The binder covers a broad surface on its target, an NAD(P)-binding domain-containing protein from Aspergillaceae. A beta strand runs through the middle of the site, offering its backbone for pairing, and helices and loops on either side present hydrophobic patches fringed with charged residues. The 65-residue minibinder lays a strand alongside the target's and reaches the flanks with two helices and a loop.

Target sequence: MEQAAGCGARIFVSFAGPTYGSKETPVTEAIKLIFPMLVANNYKRAMVLGTSSYPSPLDKGAIKWKLSVALIKIIAGSAYEEFRGLGEFVASQDPTQLPWTLFRVPFLTNGAEAPVTATYTGHGDDGFFLSRKSMASWVLKEMDTNSVQVGKTPVISN

Starting binder sequence: DSDDLRPYLVELPKGERILLIVSKKSFLDDSDDGGNKILRILKEDFNSKVTPNKDFDDMIKKALQ

Predicted complex (target, then binder):
């Protein structure tokens, strides 16, 4: 296990999510196994995709955004439970041991790359859409060890 | 379902290496090619070398059974 994580990488990125209709939390289970390996192999950064199913303490009016969460529950059911569990696990980890960020995404689109706002729900600048090109660009920028997002769970949108 | 998770080694043009996981099928994508859109972006828009990581794949599958 340690040898596979030692493939010369020092940065971990997950864009994984559950399959539609899954009754299990396979991404959360995998991340629980992966994170200790990253610590043991001295990884300098971990970037993990989540959603607003995990509420950050910095979110404002999380109740006011219930419609977007309720829609996710209706459409994707078990994906809600997966991303809530994933966010709870990642956010519980010591960022001085593994500098992590849980970036929470809204609806993904295939639009052009554009500037990304990183904020928290209910702050007024949190949007409902994020292009995949913008997400990739933002993650590749913020995987820098000096990122202000170390130990944070921002929602990102554009 | 652990066999939905797909690990890759990504090498950026400047030589930085990333251990990446994507899902084969994900509610985050609207098609059966779930993770392929992200992989294509990394290859084409960010000029990255993307190769499957078989050792990590085997390890995940074994550990989750």
């Amino acid at each position: 296990m340690e040898q596979a994580a030692g493939c010369g990488a020092r940065i971990f990125v997950s864009f994984a999510g559950p399959t539609y209709g899954s009754k299990e939390t396979p991404v959360t289970e995998a991340i629980k196994l992966i994170f200790p390996m990253l610590v043991a192999n001295n990884y300098k950064r971990a970037m993990v995709l989540g959603t607003s199913s995990y509420p950050s303490p910095l979110d404002k009016g999380a109740i006011k955004w219930k419609l977007s969460v309720a829609l996710i529950k209706i459409i994707a059911g078990s994906a809600y439970e997966e991303f809530r569990g994933l966010g709870e696990f990642v956010a519980s980890q010591d960022p001085t041991q593994l500098p992590w960020t849980l970036f929470r995404v809204p609806f993904l689109t295939n639009g052009a790359e554009a500037p990304v706002t990183a904020t928290y729900t209910g702050h007024g600048d949190d949007g409902f859409f994020l292009s995949r090109k913008s997400m990739a660009s933002w993650v590749l920028k913020e995987m820098d060890t000096n990122s202000v997002q170390v130990g944070k769970t921002p929602v990102i949108s554009n | 379902d652990s066999d939905d998770l797909r690990p890759y080694l990504v090498e950026l043009p400047k030589g930085e290496r990333i251990l990446l996981i994507v899902s084969k099928k994900s509610f985050l994508d609207d098609s059966d090619d779930g993770g392929n859109k992200i992989l294509r972006i990394l290859k084409e828009d960010f000029n990255s070398k993307v190769t499957p990581n078989k050792d990590f794949d085997d390890m995940i599958k074994k550990a989750l059974q």

All structures and outcomes here come from computer predictions of the complex, with nothing measured experimentally.

## Round 1: Positions 30 and 56

Q: What happens on changing binder aspartate 30 to proline and phenylalanine 56 to leucine?

A: The design scores above the start and becomes the baseline, the running best on which further substitutions are made. In the binder's loop, Asp30 only grazes target Arg132, and Pro30 has no consistent partner here. In its second helix, Leu56 keeps the phenylalanine's contact with target Ile34 but not those with Ala4 and Ala5. Among other shifts, binder Ile21 also reaches target Ile34, and binder Leu28 moves from target Leu49 to Phe107. Proline may stiffen the loop and leucine may fit more easily, but their effects cannot be separated.

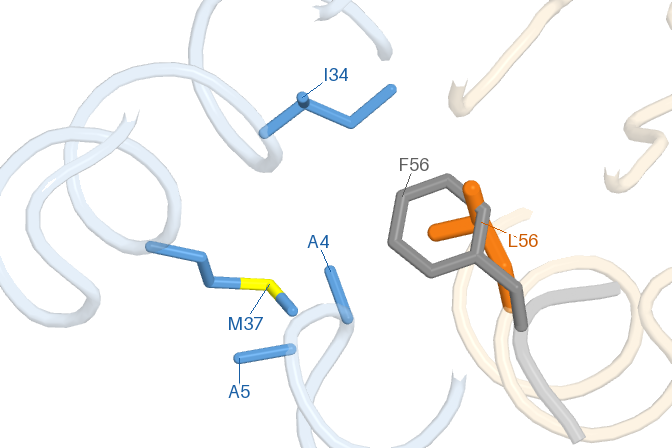
Phenylalanine 56 to leucine, with the old side chain in gray, the new one in orange, and target Ala4, Ala5, Ile34 and Met37 in blue. These views use one predicted model apiece and draw its polar contacts as dashes; the text follows the consensus of the predictions, so the two can differ.

## Round 2: Position 28

Q: What does changing leucine 28 to glutamine do in the binder's loop?

A: The modelled interaction gets stronger, so Gln28 joins Pro30 and Leu56 in the baseline. Like leucine, glutamine rests against target Phe107, but its amide also hydrogen-bonds to the backbone of target Pro106 and Leu108. Satisfying those polar groups, which a hydrocarbon side chain cannot do, probably explains the gain.

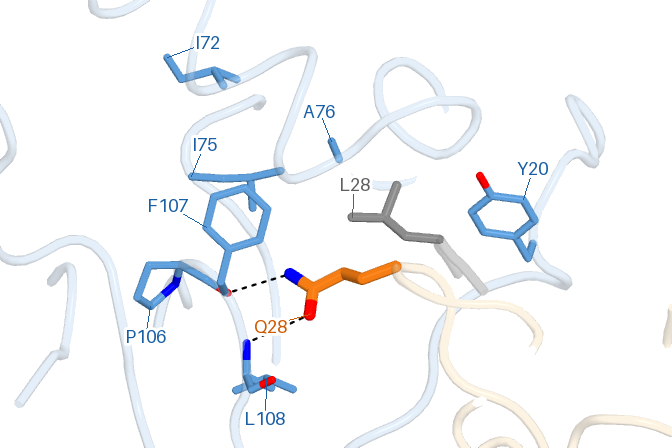
Leucine 28 to glutamine, near target Pro106, Phe107 and Leu108.

## Round 3: Positions 19 and 34

Q: How does the binder fare on changing leucine 19 to tyrosine and glycine 34 to leucine?

A: It scores below the baseline, and neither substitution is kept. On the pairing strand, Tyr19 retains the backbone hydrogen bonds to target Ile11 and Val13, but leaves target Phe12 for Cys7, Ala9 and a hydrogen bond to the Ala4 backbone. Binder Ile21 also loses target Ile34. In the binder's first helix, Leu34 adds packing against target Leu108 and Arg132. Disturbance around the strand may outweigh that addition, though either substitution could be responsible.

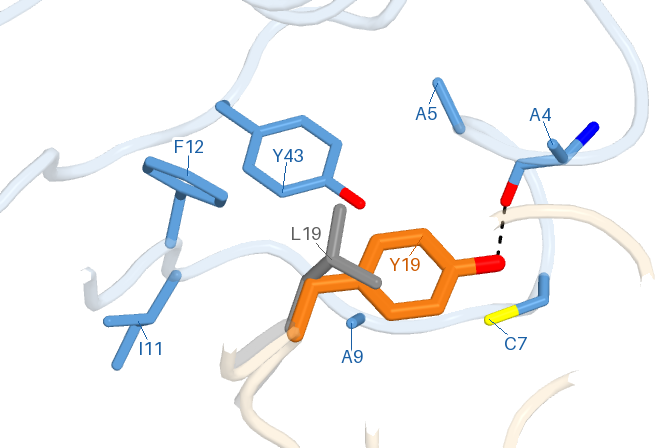
Leucine 19 to tyrosine, among target Ala4, Cys7, Ala9, Phe12 and Tyr43.

## Round 4: Position 37

Q: What comes of switching lysine 37 to glutamate in the binder's first helix?

A: The result is about level with the baseline, so lysine stays. Lys37 touches target Asn110 and holds its positive charge near target Arg132. Glutamate removes that like-charge pairing and lies against both residues, but forms no salt bridge, which may be why the reversal matters so little.

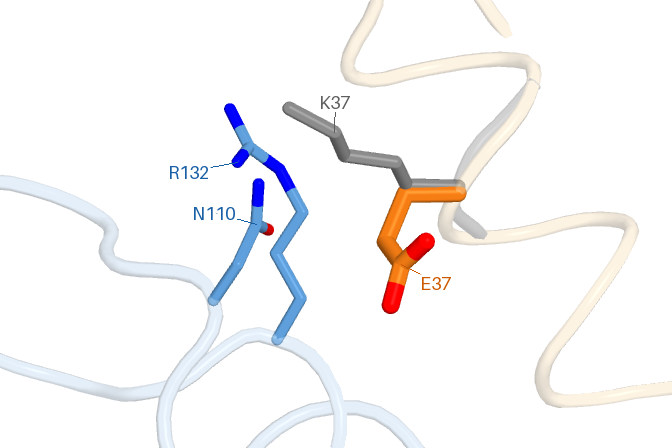
Lysine 37 to glutamate, beside target Asn110 and Arg132.

## Round 5: Positions 21 and 64

Q: What follows from changing binder isoleucine 21 to asparagine and leucine 64 to asparagine?

A: The modelled interaction gets much weaker, and the baseline stands. Asn21 preserves the strand pairing and adds a hydrogen bond to target Ser14, but gives up isoleucine's packing against target Ala16 and Ile34. Binder Leu56 loses target Ile34 too. Near the binder's end, Asn64 hardly reaches target Pro26 and Glu29, where leucine sits snugly. Lost hydrophobic packing at either or both sites is the likely cost.

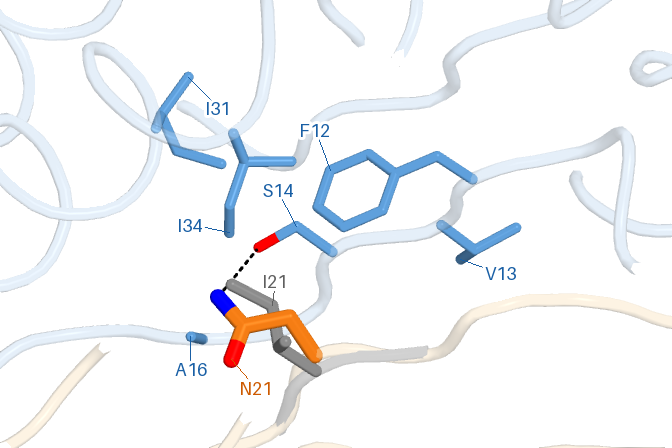
Isoleucine 21 to asparagine, with target Phe12, Ser14, Ala16 and Ile34.

## Round 6: Positions 37 and 38

Q: How does the binder respond to changing lysine 37 to asparagine and isoleucine 38 to tyrosine?

A: It scores about the same, and the pair is not carried forward. Asn37 sheds the positive charge and trades target Asn110 for Arg132. Tyr38 keeps isoleucine's contacts with target Phe15 and Met135 while also touching Arg132. There seems to be room for a ring on this face of the helix, with no evident reward.

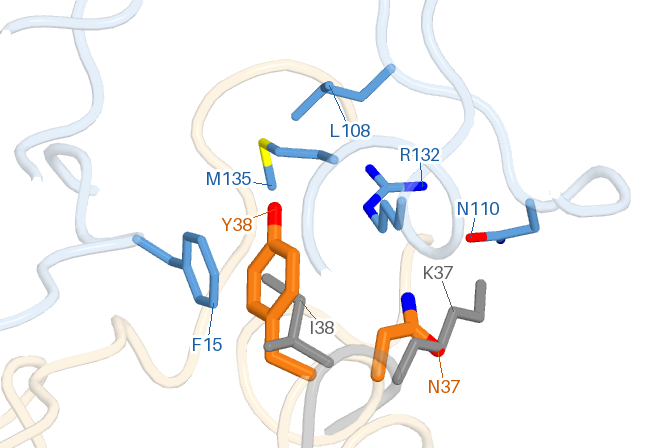
Isoleucine 38 to tyrosine and lysine 37 to asparagine, near target Phe15, Asn110, Arg132 and Met135.

## Round 7: Positions 5 and 19

Q: What is the effect of changing leucine 5 to arginine and leucine 19 to phenylalanine in the binder's strands?

A: This design scores far below the baseline and is set aside. Leu5 lies against target Pro26 and Val27, whereas Arg5 leaves Val27, meets target Ala16 and hydrogen-bonds to the Gly17 backbone. Phe19 keeps leucine's contacts and extends to target Ile34 and Leu38. Binder Ile60 also gains target Ile34, while binder Ile21 and Leu56 both lose it. The ring may displace better-fitting neighbors, although putting a charge at position 5 could also be to blame.

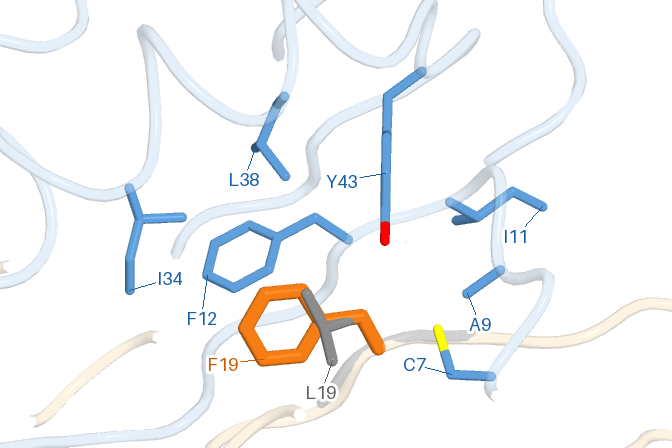
Leucine 19 to phenylalanine, among target Phe12, Ile34, Leu38 and Tyr43.

## Round 8: Position 38

Q: What about changing binder isoleucine 38 to leucine?

A: The modelled interaction is essentially unchanged, and Ile38 remains. Both isomers cover target Phe15 and Met135, with leucine also touching Arg132. Taken with the tyrosine variant, this suggests that the patch accepts several bulky shapes.

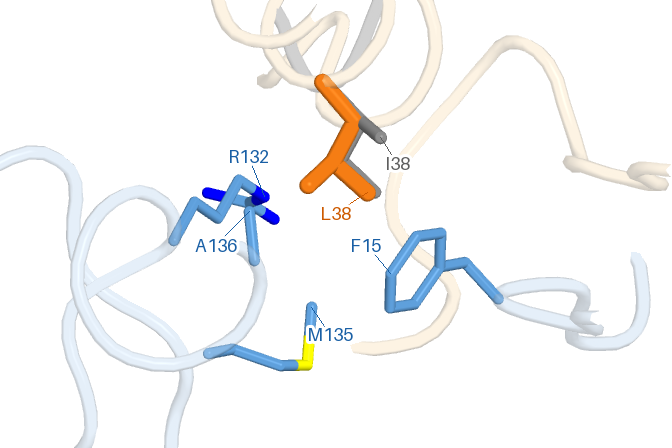
Isoleucine 38 to leucine, with target Phe15, Arg132 and Met135.

## Round 9: Position 41

Q: One helical turn along the binder, what does changing isoleucine 41 to leucine do?

A: It scores on a par with the baseline, which keeps isoleucine. Either side chain rests against target Arg132 and Lys133, probably along their flexible hydrocarbon stems, where the position of a branch should matter little.

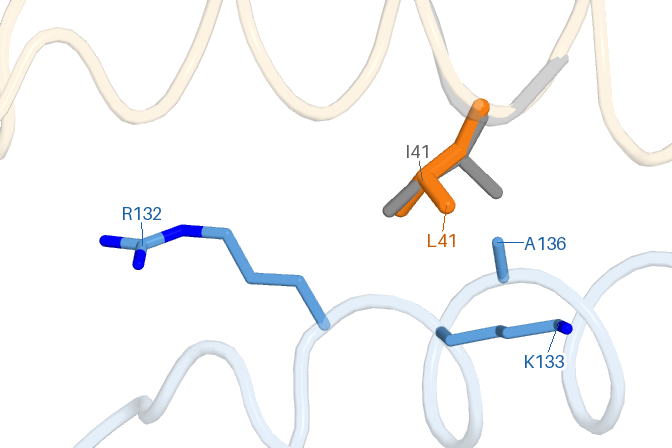
Isoleucine 41 to leucine, beside target Arg132, Lys133 and Ala136.

## Round 10: Position 9

Q: How does changing leucine 9 to isoleucine play out in the binder's first strand?

A: The modelled interaction holds steady, so Leu9 stays. Both residues touch target Cys7, and this small nonpolar contact appears equally well served by either.

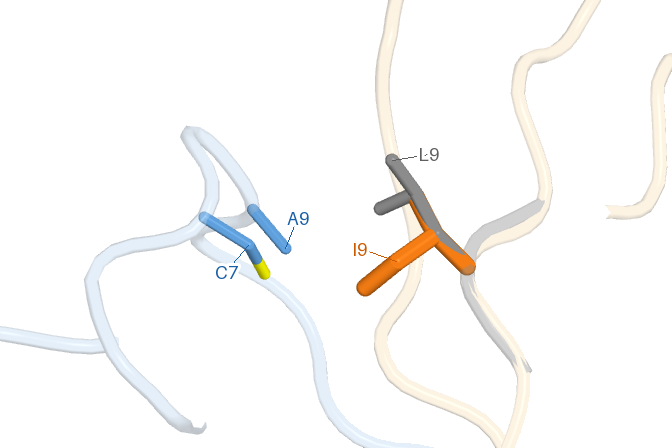
Leucine 9 to isoleucine, near target Cys7 and Ala9.

## Round 11: Position 55

Q: What happens on changing aspartate 55 to asparagine in the binder's second helix?

A: The design scores much like the baseline and is not adopted. Asp55 touches target Gln3 and Ala4, while Asn55 keeps only Ala4. The aspartate has no salt bridge to the target, which may explain why its charge is dispensable.

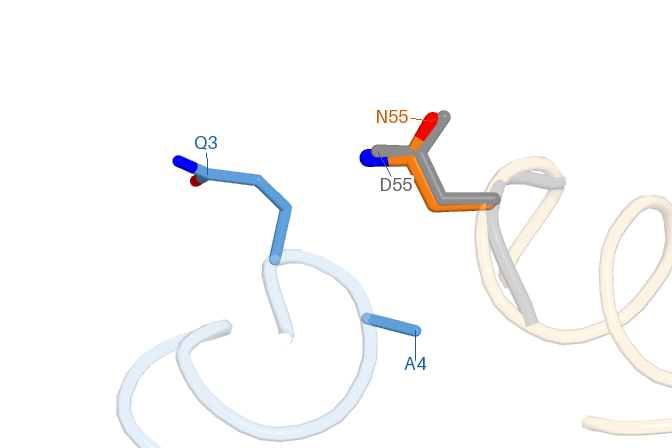
Aspartate 55 to asparagine, beside target Gln3 and Ala4.

## Round 12: Positions 28 and 64

Q: What results from changing binder glutamine 28 to asparagine and leucine 64 to isoleucine?

A: The modelled interaction gets weaker, and both substitutions are dropped. Asn28 still touches target Phe107 but loses the hydrogen bonds to the Pro106 and Leu108 backbone, plausibly because it is one methylene shorter. Ile64 keeps target Glu29 and loses Pro26. The result fits the idea that glutamine's reach matters, though position 64 may share the cost.

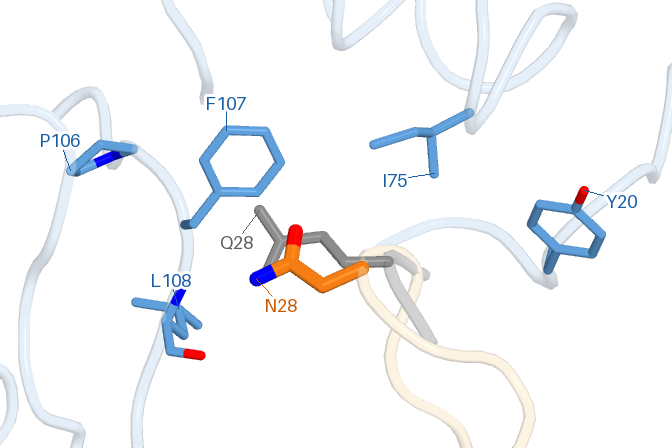
Glutamine 28 to asparagine, with target Pro106, Phe107 and Leu108.

## Round 13: Positions 19 and 30

Q: Where does the binder land after changing leucine 19 to methionine and proline 30 to phenylalanine?

A: It scores below the baseline, which stays in place. Met19 reproduces leucine's strand pairing and its contacts with target Phe12 and Tyr43. Phe30 touches target Tyr20, as Pro30 does in the current baseline. The surrounding loop shifts, however: binder Gln28 stops packing against target Phe107, and binder Phe27 exchanges packing against target Gly17 and Pro18 for a backbone hydrogen bond to Pro18 and contact with Ala76. That points tentatively to position 30, without clearing methionine.

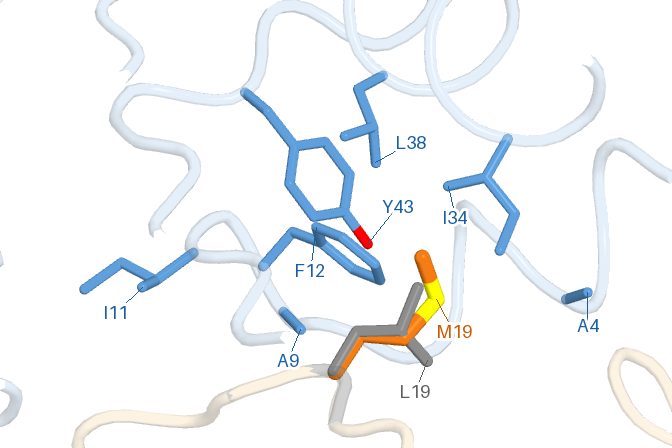
Leucine 19 to methionine, among target Ile11, Phe12 and Tyr43.

## Round 14: Position 46

Q: What does changing phenylalanine 46 to threonine do in the binder's first helix?

A: There is no clear change in the modelled interaction, and Phe46 is retained. Its ring covers target Ala136, Ser137 and Leu140, whereas threonine only brushes Leu140. The contacts do not explain why this loss costs so little.

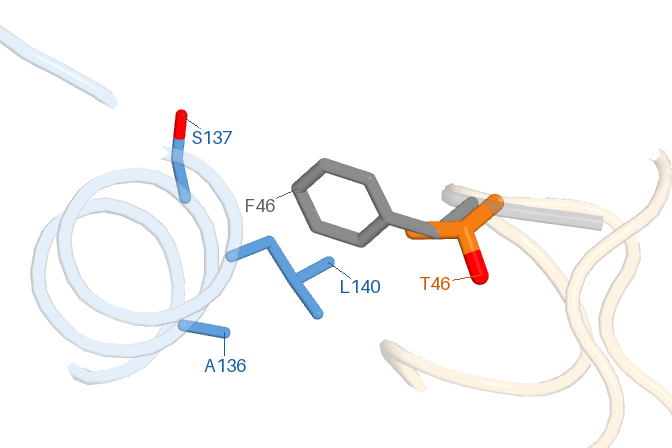
Phenylalanine 46 to threonine, near target Ala136, Ser137 and Leu140.

## Round 15: Positions 21 and 56

Q: What comes of changing binder isoleucine 21 to aspartate and leucine 56 to isoleucine?

A: The pair scores far below the baseline and is discarded. Asp21 adds hydrogen bonds to target Ser14 and the Ala16 backbone, yet neither it nor Ile56 keeps hold of target Ile34. Binder Leu5, Val22 and Met59 also lose packing contacts. Burying a carboxylate among nonpolar groups is usually costly, and the resemblance to the asparagine variant suggests position 21 needs a hydrophobic residue, although neither variant is tested alone.

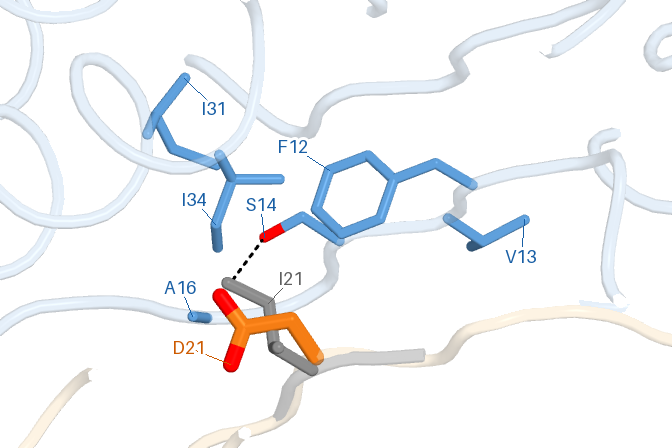
Isoleucine 21 to aspartate, with target Phe12, Ser14, Ala16 and Ile34.

## Round 16: Position 30

Q: How does the binder fare on changing proline 30 to tyrosine?

A: The modelled interaction gets weaker, so proline stays. Tyr30 still touches target Tyr20, but binder Phe27 loses its packing against target Pro18, and binder Asp32 loses its salt bridge to target Arg132. Here position 30 alone is responsible. Since the phenylalanine variant also shows a disturbed loop, proline's restricted backbone probably helps hold its neighbors in place.

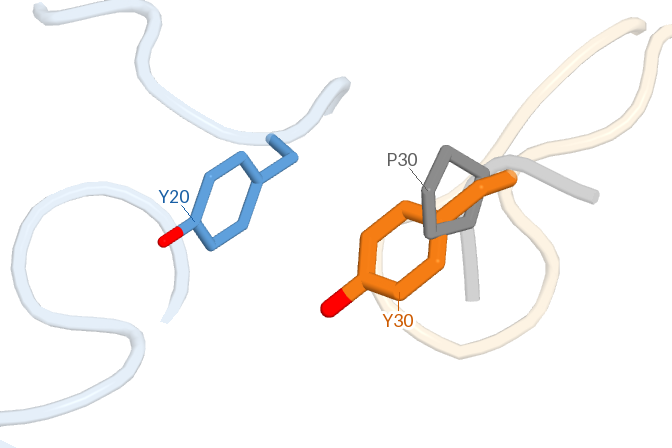
Proline 30 to tyrosine, beside target Tyr20.

## The best design and what the target favors

The best design overall comes from round 2 and scores above the start. It carries aspartate 30 to proline, phenylalanine 56 to leucine and leucine 28 to glutamine.

Final binder sequence: DSDDLRPYLVELPKGERILLIVSKKSFQDPSDDGGNKILRILKEDFNSKVTPNKDLDDMIKKALQ

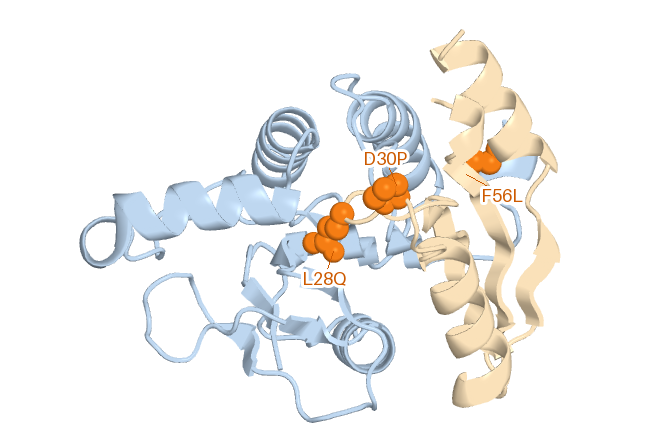
The final complex, with the target in pale blue, the binder in pale orange and the side chains that differ from the start as orange spheres.

The predictions favor a binder strand that pairs with target Ile11, Val13 and Phe15 and carries medium-sized aliphatic side chains, Leu19 and Ile21, against target Phe12. Binder Ile21 and Leu56 together cover target Ile34, and every design that scores far below the baseline loses both contacts. Binder Leu5 and Leu64 extend the nonpolar surface around target Pro26. All these side-chain preferences are inferred from paired substitutions.

The most direct evidence lies in the binder's loop, where the predictions favor glutamine at 28, long and polar enough to reach the target backbone at Pro106 and Leu108, and proline over an aromatic ring at 30. Binder positions 9, 37, 38, 41, 46 and 55 tolerate the replacements tried without benefiting. For a stronger predicted interaction, keep the hydrophobic center and the loop's hydrogen bonds, and avoid polar or charged residues at 21, rings at 19 or 30, and a shorter amide at 28.